Reshaping a nanobody against a bacterial ferredoxin-type protein

The starting design is a nanobody that rests its CDR2 and CDR3 loops against a bacterial 4Fe-4S ferredoxin-type domain-containing protein. All structures and changes in binding described here are computed by a structure prediction model, not measured.

Target sequence: MARYGLLIDVSRCIGCSGCVVGCKNWHGIPGGEEGRIRLQDMTTGVYPQISRWVFPLMCMQCDYPPCVSVCRYQASYVGSDGIVAVDKDKCVGCELCTFACPYGARVMRNGGKVADSCDFCIERIREGVEPYCVSTCPTGAFVFGDIDDPQSEIFKRIKETKARALKKKFRTKPKVFYAGPDGLRDVLG

Starting nanobody: QVQLQESGGGLVQAGGSLTLSCAVSGLTHILGLMGWFRQAPGKEREFVAAIKLSTGATYYTDSVKGRFTISRDNAKNTVFLQMNSLKPEDTAVYYCAAAPVVRLTTRYKESDFKYWGQGTQVTVSS

Structure prediction before any mutation:
């Protein structure tokens, strides 16, 4: 069984929001609602030495997902494919998972009735194709695949770029990794 | 619709070099993957090389690694196959192929591609 992950090369990201809009369209998310992907926009440094960082942020698809741990209804679950998802039929809208996620990746949908987050486009993956955001990025900033396969593009790129997970809340073991210039490492924590 | 047109085939002596080109027209912006296949007489069409258009990642069958290079122009309307150190075993009809959907694989096969060119003959003499 493949162990899927996502690499985001921040040096290729132009901040166009194509992944944000495309993900919303693909998953039927209304235009006024927060999507599964958001652009993180950060400024660091002291004038006149200012650096701006723009990068996509979504569910980290953690190996140890707090959102699953707090769910009393098994609505938040890890599938047989290792992918963290929400069973909308079991979700009661209690919002515990949105508070438990250290990345702020979970949102409430349908007037607060159900939780939602990135699921790596599981239906596309089951058909053997890459997630929609990966396919639509005009600069090739996203790479998706089996992070344990030495022959995969993602394995090679993680090794080459020394890509790192966002470490905001320890011990979740995210499967979304970020590559970019050395200054990015300080932003990721 | 996507149209693919190969060029650059011909006769070359063993050890020689040849560059194949594949011109792409039509709805080219929908493509995610392009590649080359070849078919020797009496044999099945086999994978040679592919390039992922978004990242530029390249893939080769083992028998051509180090000798063949797949590349593209910046406009992404032409894909090239540079064939060096040619052997008589490389004699085949070479087909350009393209796909809108990129499969999660490192070993591409014929069924992973949707659009095909007409083919160009490459003959390597000893």
């Amino acid at each position: 069984m493949a162990r899927y992950g996502l690499l985001i090369d921040v040096s290729r990201c132009i901040g166009c929001s194509g992944c944000v809009v495309g993900c919303k369209n693909w998953h039927g998310i209304p235009g006024g609602e927060e999507g599964r992907i958001r652009l993180q926009d950060m400024t660091t440094g002291v004038y006149p030495q200012i650096s701006r960082w723009v990068f996509p942020l979504m569910c980290m698809q953690c190996d140890y997902p707090p959102c699953v741990s707090v769910c009393r209804y098994q609505a938040s679950y890890v599938g047989s494919d290792g992918i963290v998802a929400v069973d909308k039929d079991k979700c009661v809208g209690c919002e515990l998972c949105t508070f438990a996620c250290p990345y702020g990746a979970r949102v409430m949908r349908n007037g607060g009735k159900v939780a939602d987050s990135c699921d790596f486009c599981i239906e596309r993956i089951r058909e053997g194709v890459e997630p929609y955001c990966v396919s639509t990025c005009p600069t090739g900033a996203f790479v998706f695949g089996d992070i344990d396969d030495p022959q995969s593009e993602i394995f090679k790129r993680i090794k080459e770029t020394k890509a790192r997970a966002l470490k905001k809340k320890f011990r979740t073991k995210p499967k979304v990794f970020y590559a970019g210039p050395d200054g990015l490492r300080d932003v990721l924590g | 619709q996507v149209q693919l047109q190969e060029s650059g085939g011909g006769l070359v002596q063993a050890g020689g070099s040849l560059t194949l080109s594949c011109a792409v027209s039509g709805l080219t912006h929908i493509l995610g993957l392009m590649g080359w296949f070849r078919q020797a007489p009496g044999k099945e069409r086999e994978f040679v090389a592919a390039i992922k258009l978004s990242t530029g990642a390249t893939y080769y069958t083992d028998s051509v690694k180090g000798r063949f290079t797949i590349s593209r122009d910046n406009a992404k309307n032409t894909v090239f196959l540079q064939m060096n150190s040619l052997k008589p075993e490389d004699t085949a009809v070479y087909y350009c192929a393209a796909a809108p959907v990129v499969r999660l694989t490192t070993r591409y096969k014929e069924s992973d591609f949707k659009y095909w060119g007409q083919g160009t003959q490459v003959t390597v003499s000893s």

Residues are numbered sequentially along each chain, not by an antibody scheme. In CDR2, K52 forms salt bridges with target E130 and E153. T55 hydrogen bonds to target E153 and rests on target G140, while A57 also lies against E153. In CDR3, L104 settles among target I125, G128, V129, E130 and F144, and its backbone hydrogen bonds to that of G128. Around it, binder R103 bonds to the backbone of target E127, V101 meets target V129, and T106 meets target Q151.

The first round makes the substitution G32K in CDR1, and the modelled interface improves. Glycine has no steady partner, whereas the long lysine side chain reaches the backbone of target S135 and donates a hydrogen bond. Binder V102 also gains contact with target E130, and L104 with target Y4. G32K is carried forward.

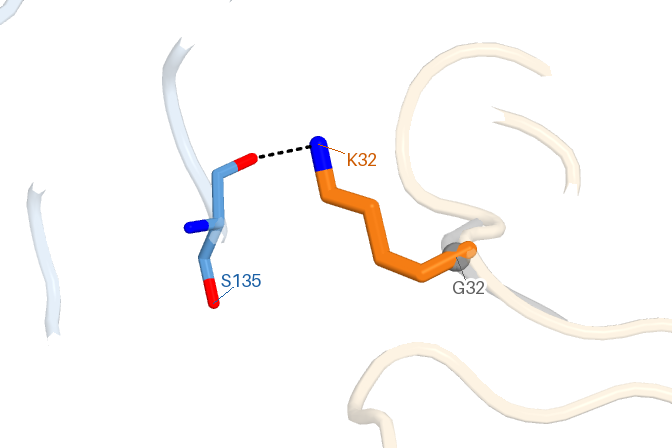
G32K beside target S135, with the old side chain in gray, the new one in orange and target residues in blue. Each close-up shows one of several predicted models, with close polar atoms joined by dashes; some don't hold up in repeat predictions, and the text doesn't count them.

Next comes L104F, and its predicted effect is negative. The ring keeps the backbone bond and most of leucine's neighbors but loses target E130, while binder Y59 gains a hydrogen bond to target E153. Both side chains are hydrophobic, so shape may be what matters. Leucine stays.

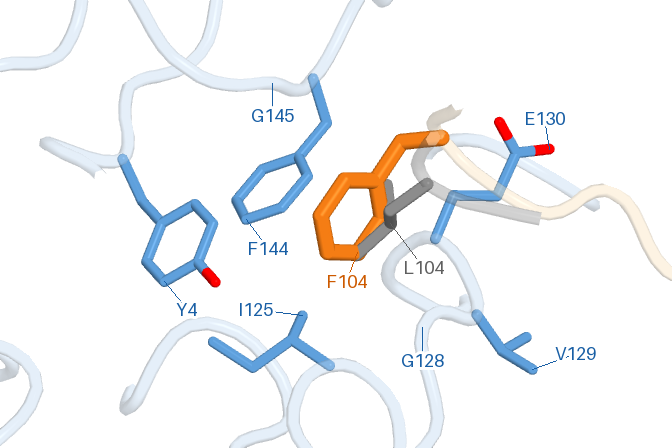
L104F among target Y4, I125, V129, E130 and F144.

K52Y, in CDR2, is predicted to be severely damaging. The variant cannot be placed reliably on the target, so its contacts are unknown. Tyrosine lacks the positive charge that pairs with target E130 and E153, a likely cause, and lysine is retained.

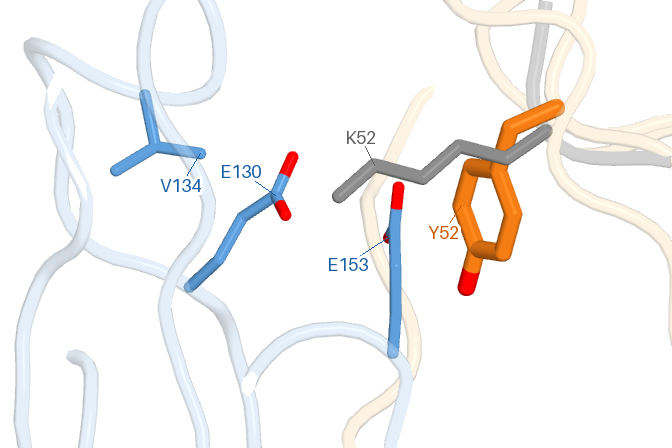
K52Y laid onto the earlier design's pose, with target E130, V134 and E153.

With Y59G/V102P/R103I/L104F, the modelled interface deteriorates sharply. Again no trustworthy pose emerges. Binder Y59 only grazes the target, but the other residues form the CDR3 stretch lying along target E127 to E130. Proline might distort that stretch, though no one substitution can be blamed. The set is dropped.

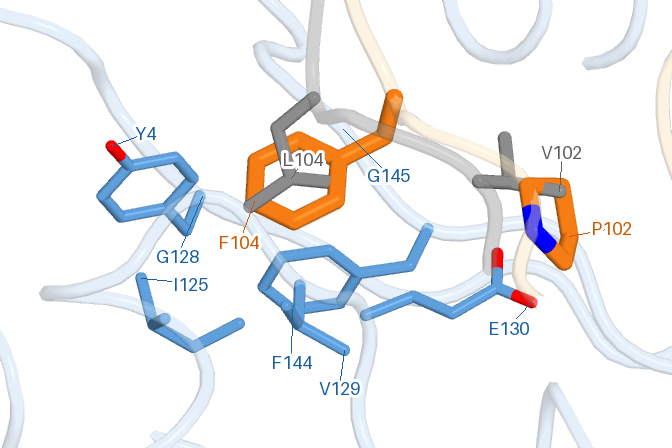
L104F and V102P, with target residues including I125, G128, E130 and F144.

The combination S54M/T55N/V102I/L104M is computed to be unfavorable. M104 preserves leucine's contacts, I102 adds a backbone bond to target E130, and M54 reaches target T136 and P138. However, target E153 loses its links to binder positions 52, 55 and 57, and K32 lets go of target S135. These losses plausibly outweigh the gains, and the G32K variant remains the best design so far.

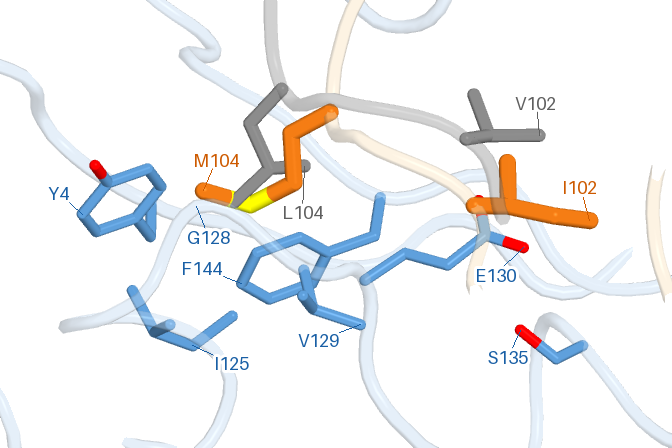
L104M and V102I, with target residues including Y4, I125, E130 and F144.

T55Y on its own has a strongly negative predicted effect. Tyrosine lies against target T139 and G140 but gives up threonine's hydrogen bond to target E153. Binder A57 also leaves E153, although Y59 bonds to it, and L104 parts from target Y4. A small hydroxyl side chain seems to fit here better than a bulky one, and threonine is kept.

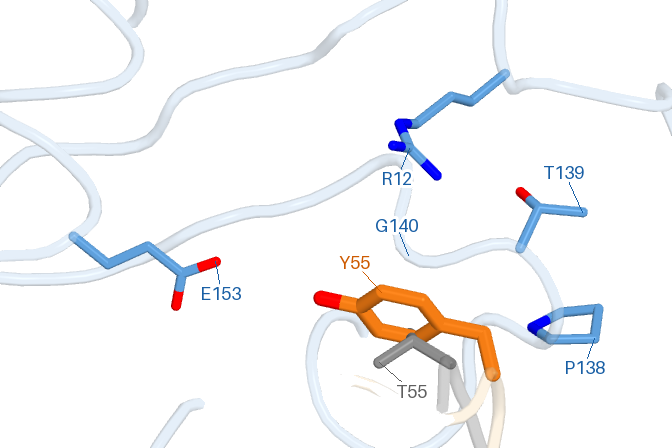
T55Y, with the old binder laid onto the new pose, near target R12, T139, G140 and E153.

The following round tries L104Y, which is computed to be highly unfavorable. Tyrosine adds hydrogen bonds to target Y4 and the backbone of target I125, while losing contact with target E130. The contacts alone do not explain so large a decline. Perhaps the new bonds fail to repay the cost of fitting a polar-tipped ring into a largely nonpolar site. The substitution is discarded.

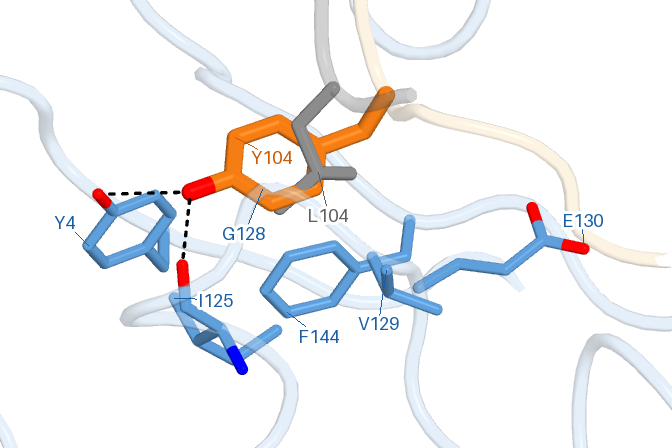
L104Y among target Y4, I125, G128, V129, E130 and F144.

V101E, in CDR3, is predicted to be advantageous. In the best design so far, valine only brushes target V129. Glutamate rests against it and forms a salt bridge with target R124. This charge pairing appears to be worth more than the bond from binder K32 to target S135, which is lost. The design now carries G32K/V101E.

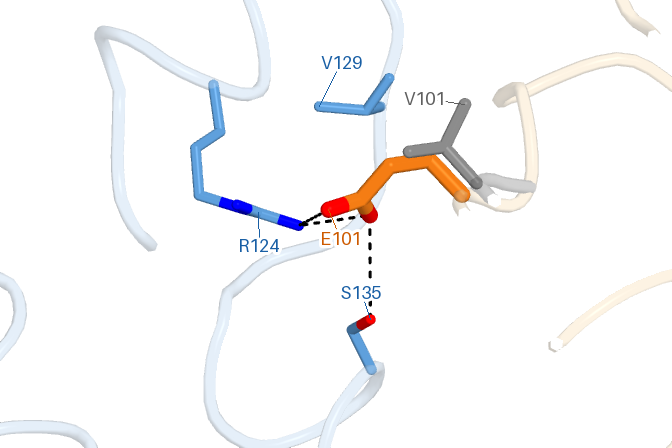
V101E with target R124, V129 and S135.

On that background, S54E/V102A/L104Y/T106N makes the modelled interface deteriorate greatly. Hydrogen bonds appear from Y104 to target Y4 and I125, from N106 to target D149, and from K32 to target S135, while E54 stays at the fringe. Yet the backbone bonds from position 102 to target E130 and from 104 to target G128 both vanish. That pairing may matter more than the additions, and L104Y has already fared badly alone. None of these is kept.

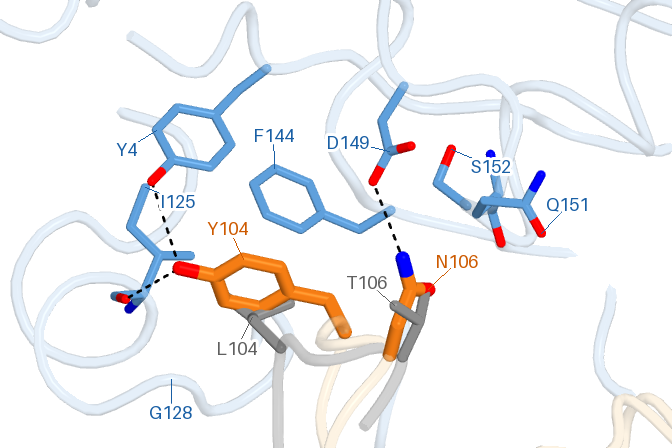
L104Y and T106N, with target residues including Y4, I125, D149 and Q151.

S54V leaves the modelled interface essentially unchanged. Serine skims target R12, C137, T139 and G140, and valine makes firmer contact with T139. A little extra nonpolar surface seems to offer no benefit here, so serine remains.

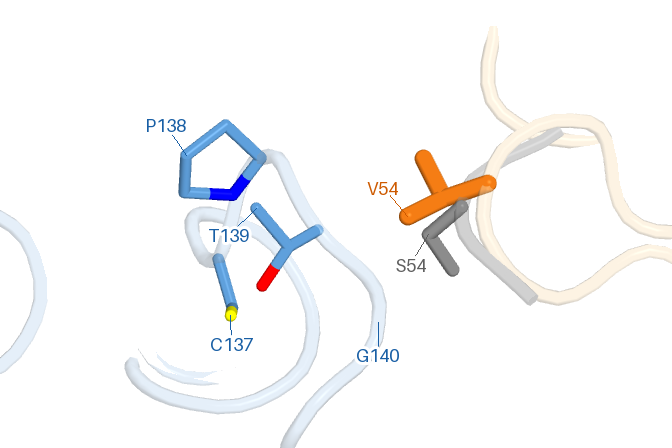
S54V beside target C137, P138, T139 and G140.

For L104N, the predicted effect is strongly negative. Asparagine keeps the backbone bond to target G128 and still touches target F144, but no longer packs against target I125, V129 or E130. The backbone bond is apparently not enough without hydrophobic bulk, and the substitution is set aside.

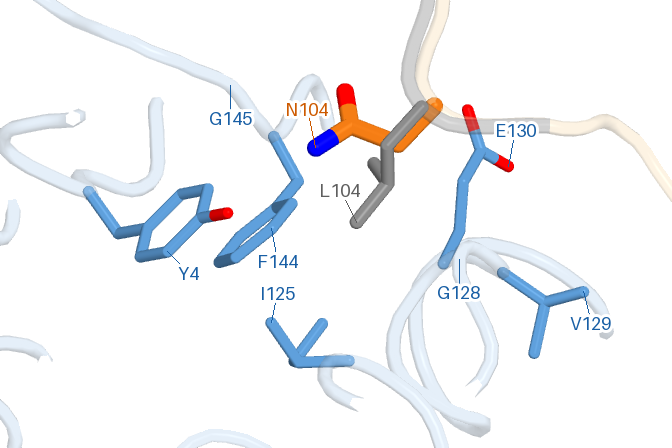
L104N with target residues including I125, G128, V129 and F144.

Another round tests L104E, which is predicted to be very damaging. Glutamate holds the same backbone bond and meets target F144 and G145, but sheds leucine's other packing. A negative charge in a nonpolar site, close to target E130, probably adds to the cost. G32K/V101E is still the best design so far.

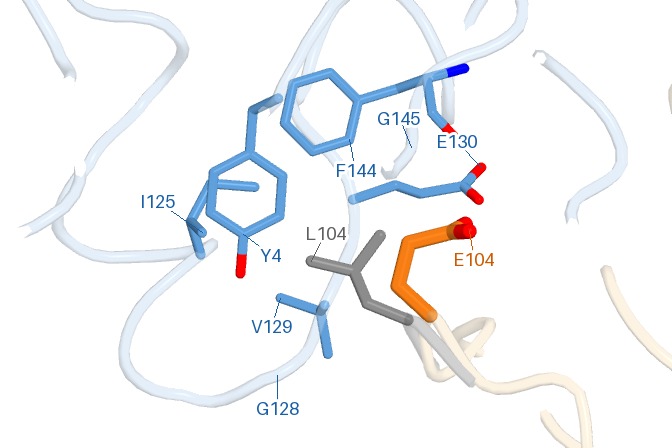
L104E with target residues including I125, E130, F144 and G145.

With L31I/S54N/A57G/K109R, the modelled interface improves. N54 hydrogen bonds to the backbone at target V134 and C137 and rests on target G140, as suits an amide facing exposed main chain. The backbone of binder T55 gains a bond to target R12, and framework K76 bonds to the backbone of target P138. G57 loosens its contact with target E153, and binder positions 31 and 109 have no steady partner before or after. N54 is a plausible contributor, but its effect is not isolated. All four substitutions are carried forward.

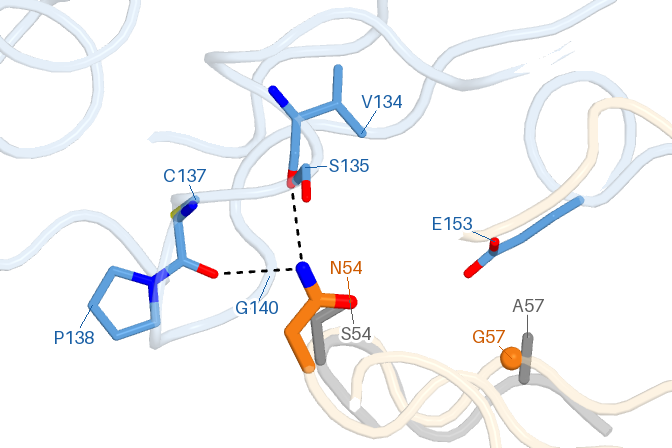
S54N and A57G, with target residues including V134, C137, G140 and E153.

L104F is then tried on this updated design and is computed to be unfavorable. This time the ring retains all of leucine's partners, and binder Y59 again bonds to target E153. However, K76 loses target P138 and R103 loses target V129, suggesting that the ring shifts how the nanobody sits. Leucine is retained.

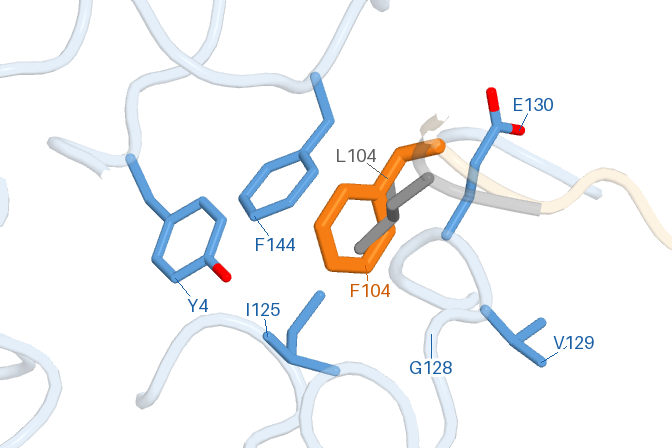
L104F among target Y4, I125, G128, V129, E130 and F144.

V102Y/R103P/L104F/T106A has a large negative predicted effect. No dependable placement is found, so new contacts cannot be read. The original residues supply the bonds to the backbone of target E127, G128 and E130, plus contact with target Q151 and S152. Changing them together may disrupt the loop's fit, and the set is rejected.

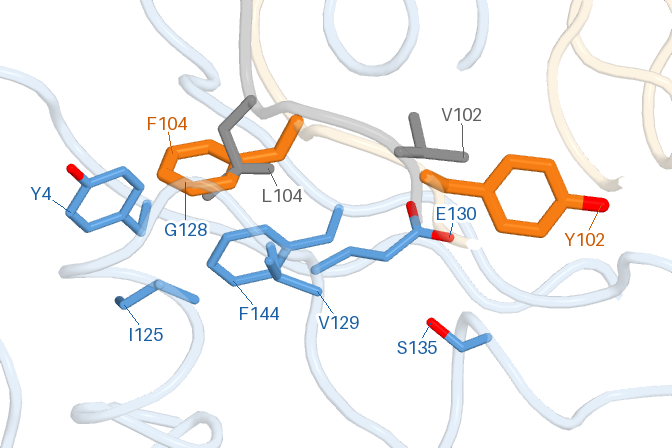
L104F and V102Y, with target residues including Y4, G128, E130 and F144.

The best design overall carries L31I/G32K/S54N/A57G/V101E/K109R. Its interface is confidently modelled and is computed to be far more favorable than the starting one.

Final nanobody: QVQLQESGGGLVQAGGSLTLSCAVSGLTHIIKLMGWFRQAPGKEREFVAAIKLNTGGTYYTDSVKGRFTISRDNAKNTVFLQMNSLKPEDTAVYYCAAAPEVRLTTRYRESDFKYWGQGTQVTVSS

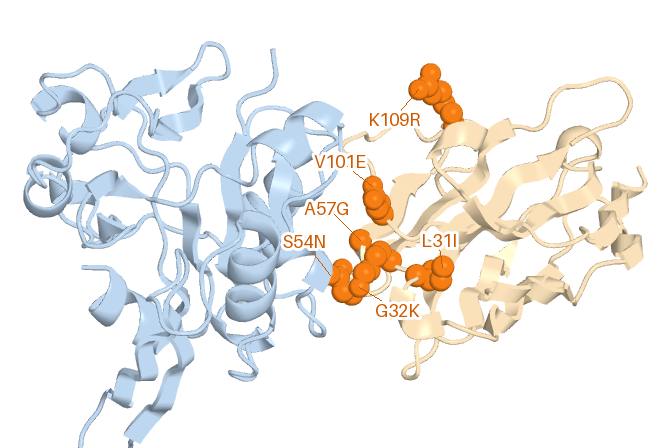
The whole final complex, with the target in pale blue, the binder in pale orange and side chains that differ from the start as orange spheres.

For this target, the predictions favor a binder anchored through both CDR3 and CDR2. In CDR3, leucine at 104 suits the patch formed by target Y4, I125, V129 and F144, while positions 102 to 104 hydrogen bond to the target's backbone. In CDR2, they favor a positive K52 between target E130 and E153, and a small, hydroxyl-bearing T55 beside E153.

Predicted gains come around these anchors, from lysine at 32, glutamate at 101 and the set containing asparagine at 54, although neither K32 nor E101 shows a steady contact in the final model. The predictions argue against aromatic, polar or charged replacements for L104, tyrosine at 52 or 55, and broad rewriting of the CDR3 contact stretch. Extra hydrogen bonds bring no predicted gain when the anchors are disturbed to make them.